Refining a nanobody against GTP cyclohydrolase 1 type 2

The target is a Clostridium protein annotated as GTP cyclohydrolase 1 type 2, possibly a single domain of it.

Target sequence: MNYTKVKFEIYLPFDFVEKLREGINRTGALTVGKYDNCISITEVSGYYRPLKGSDPYLGKANSLSIQKEAKMEFTCSKDLALEVINVIKNIHPYEEPVYNIIPVIN

Starting nanobody: QVQLVESGGGLVQAGGSLRLSCAASGFTFSSASTYWYRQAPGKEREWVAAIYRVRGNIEYADSVKGRFTISRDNAKNTVYLQMNSLKPEDTAVYYCYVISSDIYWGQGTQVTVSA

The site spans two largely helical stretches of the target, K19 to T31 and D79 to N90, with G28 and T31 in loops. Numbering runs sequentially along each chain rather than following an antibody scheme. All structures and verdicts on binding are predictions, untested by experiment.

Each mutant is built from the best design so far, called the reference, and compared with it. Replacements are always in the nanobody.

Problem: The starting nanobody has no reliable docking position, so its contacts are unknown. What do Y35Q in CDR1, Y52I in CDR2 and I99V in CDR3 do together?

Solution: The modelled interface deteriorates. This mutant also lacks a reliable position, leaving no contacts to explain the result.

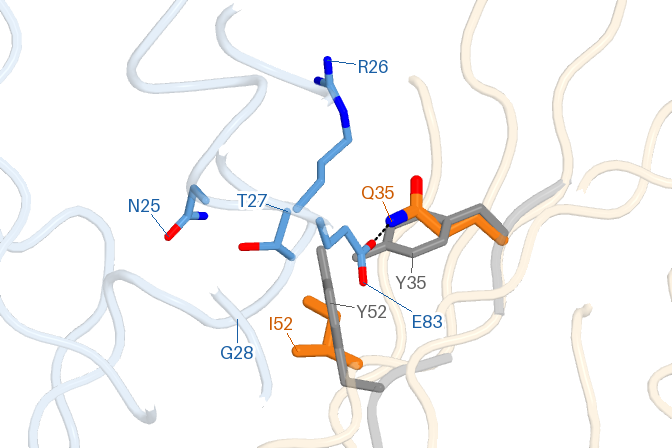
Y52I and Y35Q near target R26, T27 and E83, with the old binder laid onto the new pose, old side chains gray, new ones orange and target residues blue. Dashes in these pictures mark polar contacts in a single prediction; only those that persist from model to model count as bonds in the text.

Problem: Still without known contacts, what follows from S33T in CDR1?

Solution: The modelled interface improves, and this mutant becomes the reference. T33 hydrogen-bonds to target E83 and rests against it. Threonine keeps serine's hydroxyl and adds a methyl, which probably helps orient the bond and fill space.

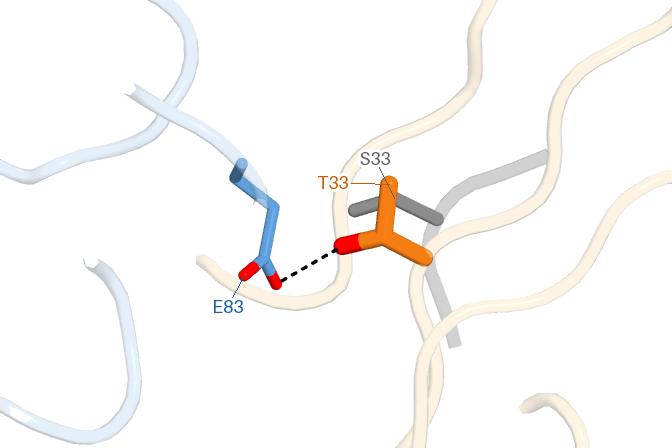
S33T beside target E83.

Problem: R55 in CDR2 hydrogen-bonds to target T31. How does R55H fare?

Solution: The modelled interface is about as good as before, and the reference stays. H55 makes no lasting contact, suggesting that the bond contributes little.

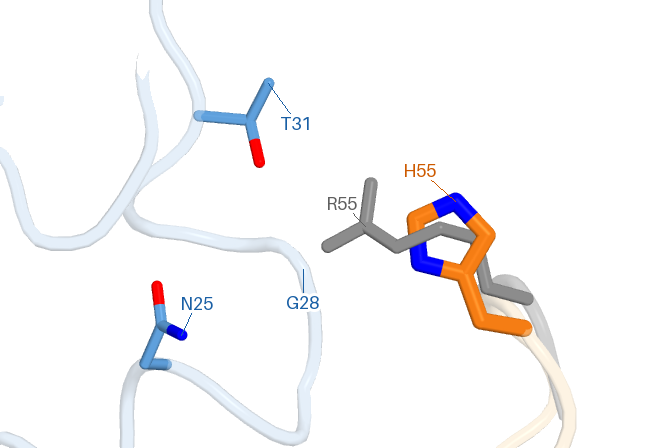
R55H with target N25, G28 and T31.

Problem: T33 bonds to target E83, while in CDR2, Y52 lies against target R26, T27 and E83, and V54 against T27, G28 and L80. What about T33R, Y52D and V54N?

Solution: The modelled interface deteriorates sharply, and the docking becomes uncertain. Lost nonpolar packing or arginine's bulk could be responsible, but the effects cannot be separated.

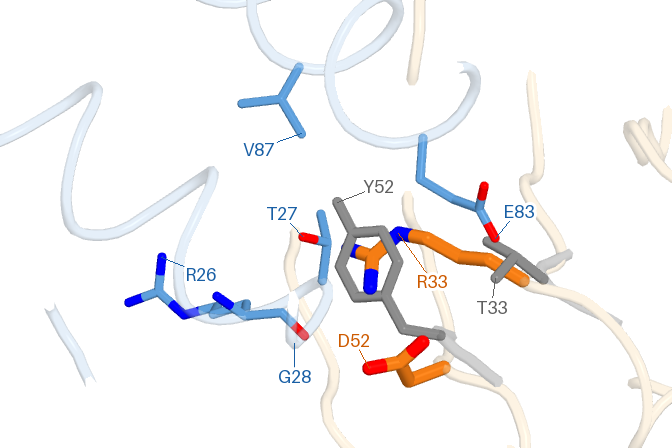
Y52D and T33R, laid onto the earlier pose, with target R26, T27 and E83.

Problem: T33 meets target E83, R55 meets target T31, and S100 in CDR3 has no stable partner. What happens with T33S, R55G and S100R?

Solution: A large deterioration leaves the modelled interface ill defined. Undoing the helpful threonine is a plausible cause, though the other replacements may contribute.

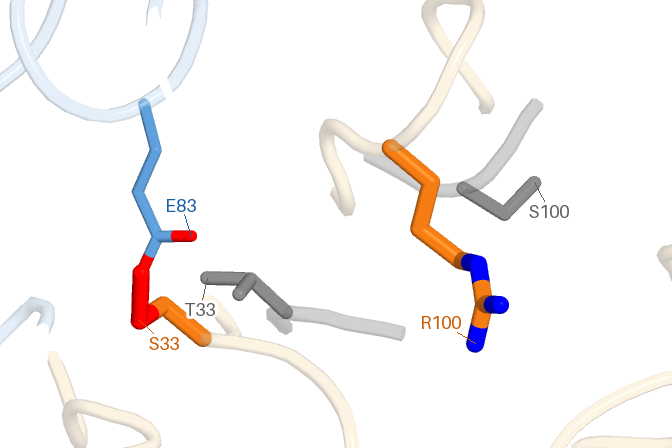
T33S and S100R, shown with target E83.

Problem: Y97, at the base of CDR3, only grazes target N86. What does Y97Q do?

Solution: The modelled interface deteriorates greatly, with no dependable placement. So faint a contact does not explain this; the ring may instead support the nanobody's own binding surface.

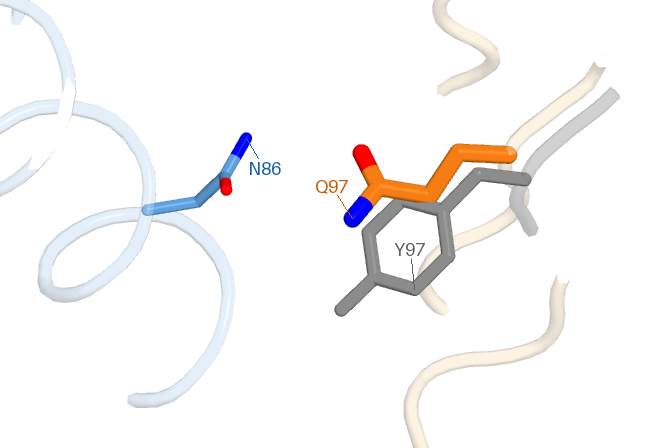
Y97Q near target N86.

Problem: Y35 rests on target N86, Y97 grazes it, and Y52 covers target R26, T27 and E83. How do Y35V, Y52K and Y97L perform?

Solution: The modelled interface deteriorates severely, and no convincing pose remains. Three rings disappear, and lysine may bring positive charge close to target R26, but no single replacement can be blamed.

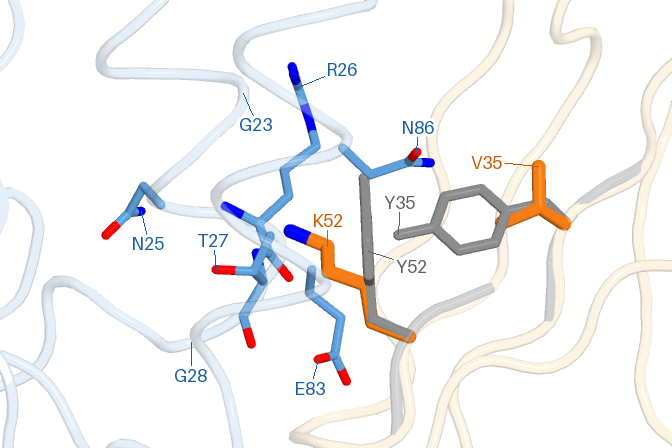
Y52K and Y35V, laid onto the earlier pose, with target R26, T27, E83 and N86.

Problem: E59 in CDR2 lies against target R26 and forms a salt bridge with it. What comes of E59D?

Solution: The modelled interface improves greatly, giving a new reference that carries T33 and D59. The salt bridge and packing persist, while R55 loses its bond to target T31. The contacts alone do not explain the gain; perhaps the shorter, less flexible acid holds its charge in a better position.

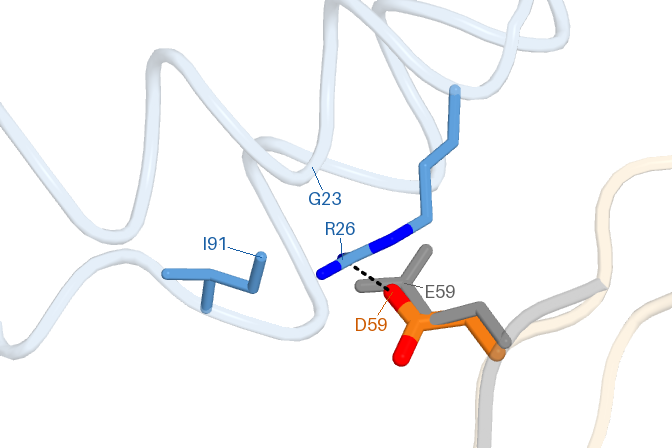
E59D with target G23, R26 and I91.

Problem: In CDR2, R55 now brushes target G28 and T31. N57 rests on target R26 and bonds to its backbone, and I58 just reaches R26. What do R55H, N57D and I58Y produce?

Solution: Deterioration of the modelled interface is severe, and the pose becomes unreliable. R55H was tolerated earlier, so suspicion falls on the other two. Aspartate, for instance, lacks the amide with which asparagine can donate a bond to a backbone carbonyl.

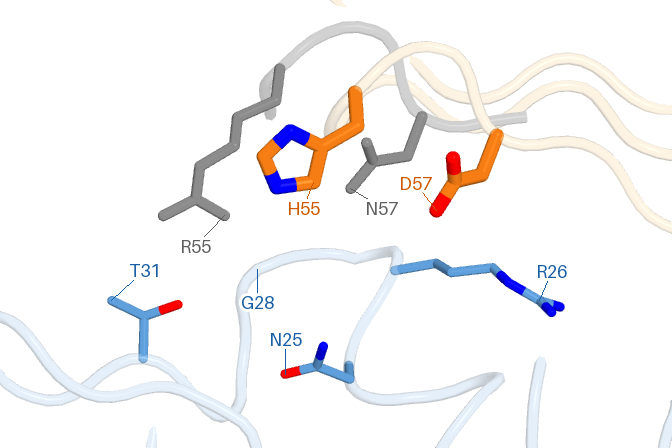
N57D and R55H with target N25, R26, G28 and T31.

Problem: Y52 presses against target R26, T27 and E83. What is the effect of Y52F, which removes its hydroxyl?

Solution: The modelled interface deteriorates sharply. F52 keeps R26 and T27 but trades E83 for V87. Elsewhere, nanobody Y37 gains a bond to target N86, I99 meets N86, and R53 meets E83. These additions do not explain the decline, although the rearrangement suggests that the hydroxyl helps seat the nanobody.

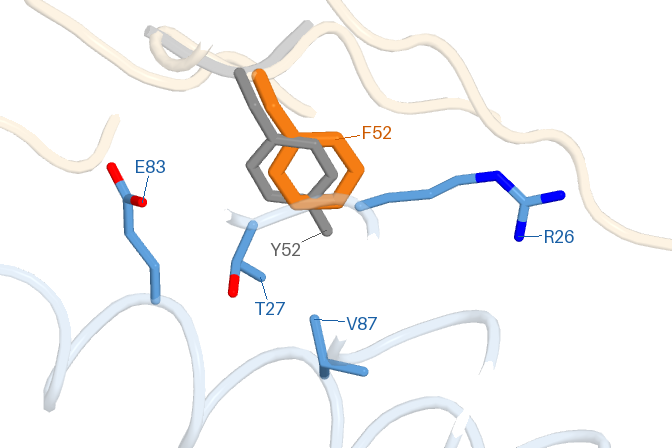
Y52F with target R26, T27, E83 and V87.

Problem: F29 in CDR1 has no consistent target contact. Does F29L matter?

Solution: The modelled interface is essentially unchanged, so the reference stands. L29 also stays clear of the target, and leucine presumably fills the same hydrophobic role.

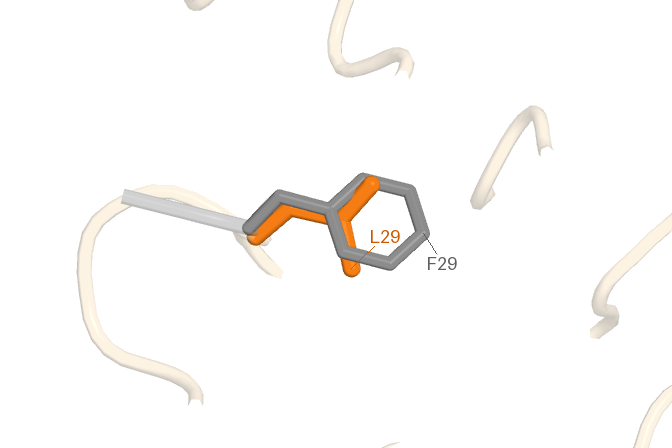
F29L, with no target residue close enough to draw.

Problem: I99 in CDR3 packs against target L82 and E83. How does I99T compare?

Solution: Here the modelled interface deteriorates greatly. T99 only skims E83 and N86, and nanobody Y52 loses its contact with E83. The smaller, polar side chain probably cannot cover the hydrophobic L82.

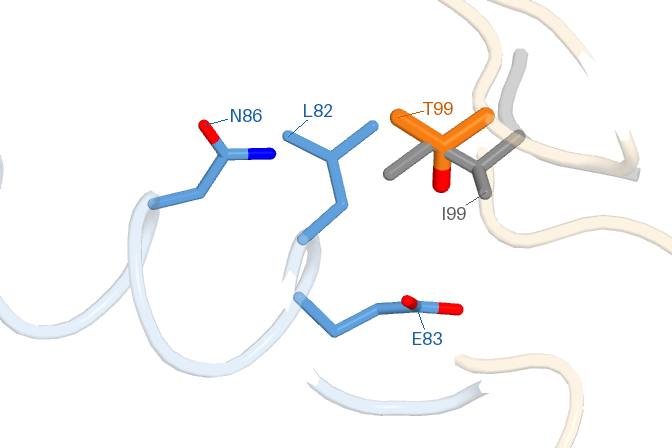
I99T with target L82, E83 and N86.

Problem: T28 in CDR1 has no regular partner on the target. What does T28A change?

Solution: The modelled interface holds about steady, and the replacement is not kept. A28 has no partner either, consistent with a position outside the interface.

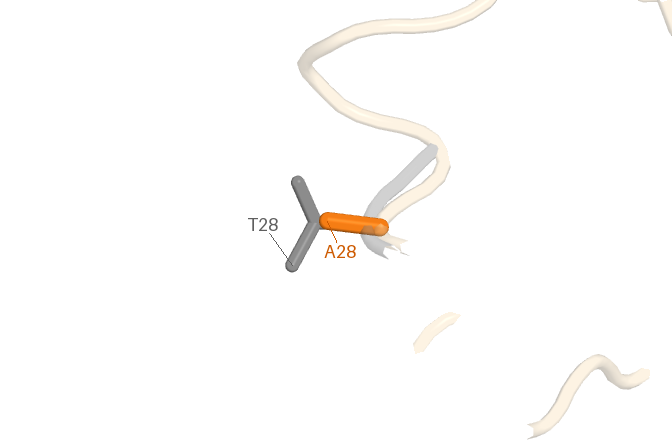
T28A, with no target residue within drawing range.

Problem: Y35 now both rests on and hydrogen-bonds to target N86. In CDR3, S100 has no stable contact and I103 lies against target L82. What results from Y35F, S100N and I103S?

Solution: The modelled interface improves, and all three enter the reference. F35 still rests on N86, while framework Y37 now supplies a hydrogen bond to it. N100 remains unengaged, and S103 only brushes L82. Y52 exchanges target E83 for V87, as F52 did, so that exchange is not necessarily harmful. Losing the Y35 hydroxyl may make room for Y37, but credit belongs to the set.

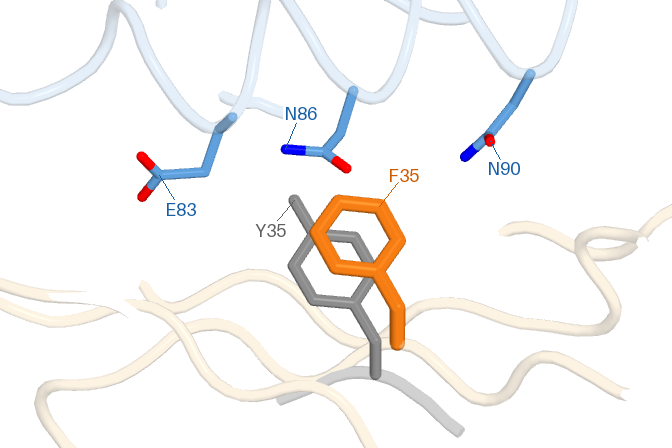
Y35F with target E83, N86 and N90.

Problem: Y52 now lies across target R26, T27 and V87. What happens with Y52S?

Solution: The modelled interface deteriorates drastically, and the docking loses definition. Serine offers a hydroxyl but cannot span this patch. Taken with Y52F, this suggests that both ring and hydroxyl matter.

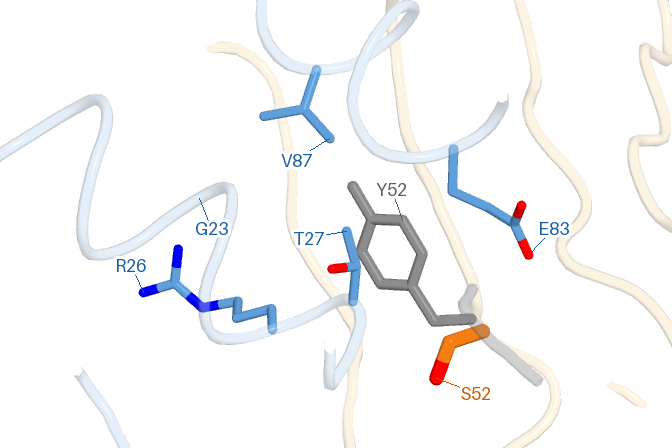
Y52S, laid onto the earlier pose, with target R26, T27, E83 and V87.

Problem: R53 in CDR2 bonds to the backbone of target D79 and forms a salt bridge with E83. How does R53H fare?

Solution: The modelled interface deteriorates. H53 loses both interactions and merely grazes L80 and E83. Shorter and mostly uncharged, histidine probably suits this acidic patch less well.

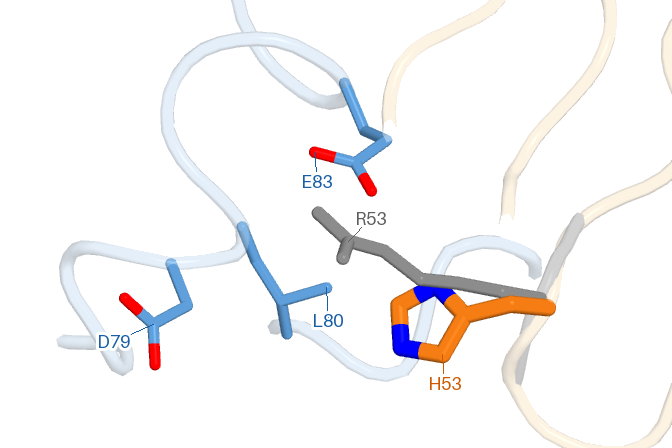
R53H with target D79, L80 and E83.

The best design overall carries S33T, Y35F, E59D, S100N and I103S. Its modelled interface is far better than the starting one, though predicted with only moderate confidence.

Final nanobody: QVQLVESGGGLVQAGGSLRLSCAASGFTFSSATTFWYRQAPGKEREWVAAIYRVRGNIDYADSVKGRFTISRDNAKNTVYLQMNSLKPEDTAVYYCYVINSDSYWGQGTQVTVSA

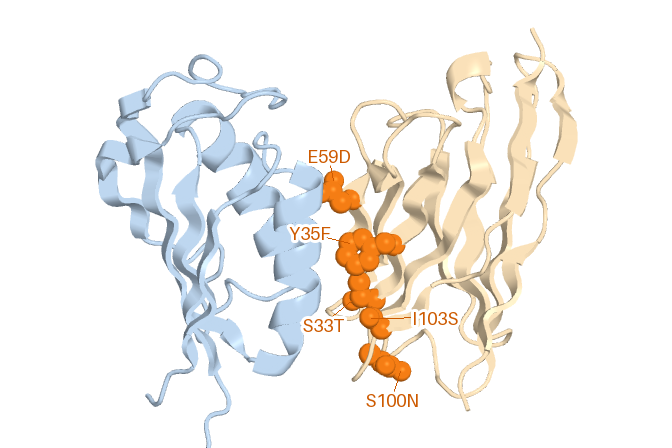
The final complex, with the target pale blue, the nanobody pale orange and side chains that differ from the start as orange spheres.

Around target E83, the predictions favor threonine at nanobody position 33 for hydrogen bonding, arginine at 53 for a salt bridge, and hydrophobic isoleucine at 99, which also covers L82. Around target R26, they favor a short acid at 59 and tyrosine at 52. N57 and V54 complete that patch, though neither was tested alone.

Target N86 and N90 are met by aromatic residues, F35, Y37 and W47, with Y37 providing the hydrogen bonds. Framework D62 pairs with target K19. Of these four, only position 35 was varied.

Nanobody positions 28, 29 and 55 tolerate the single replacements tried. The predictions argue against shortening R53, making I99 smaller and polar, stripping either ring or hydroxyl from Y52, or replacing Y97 with glutamine, however slight its contact appears.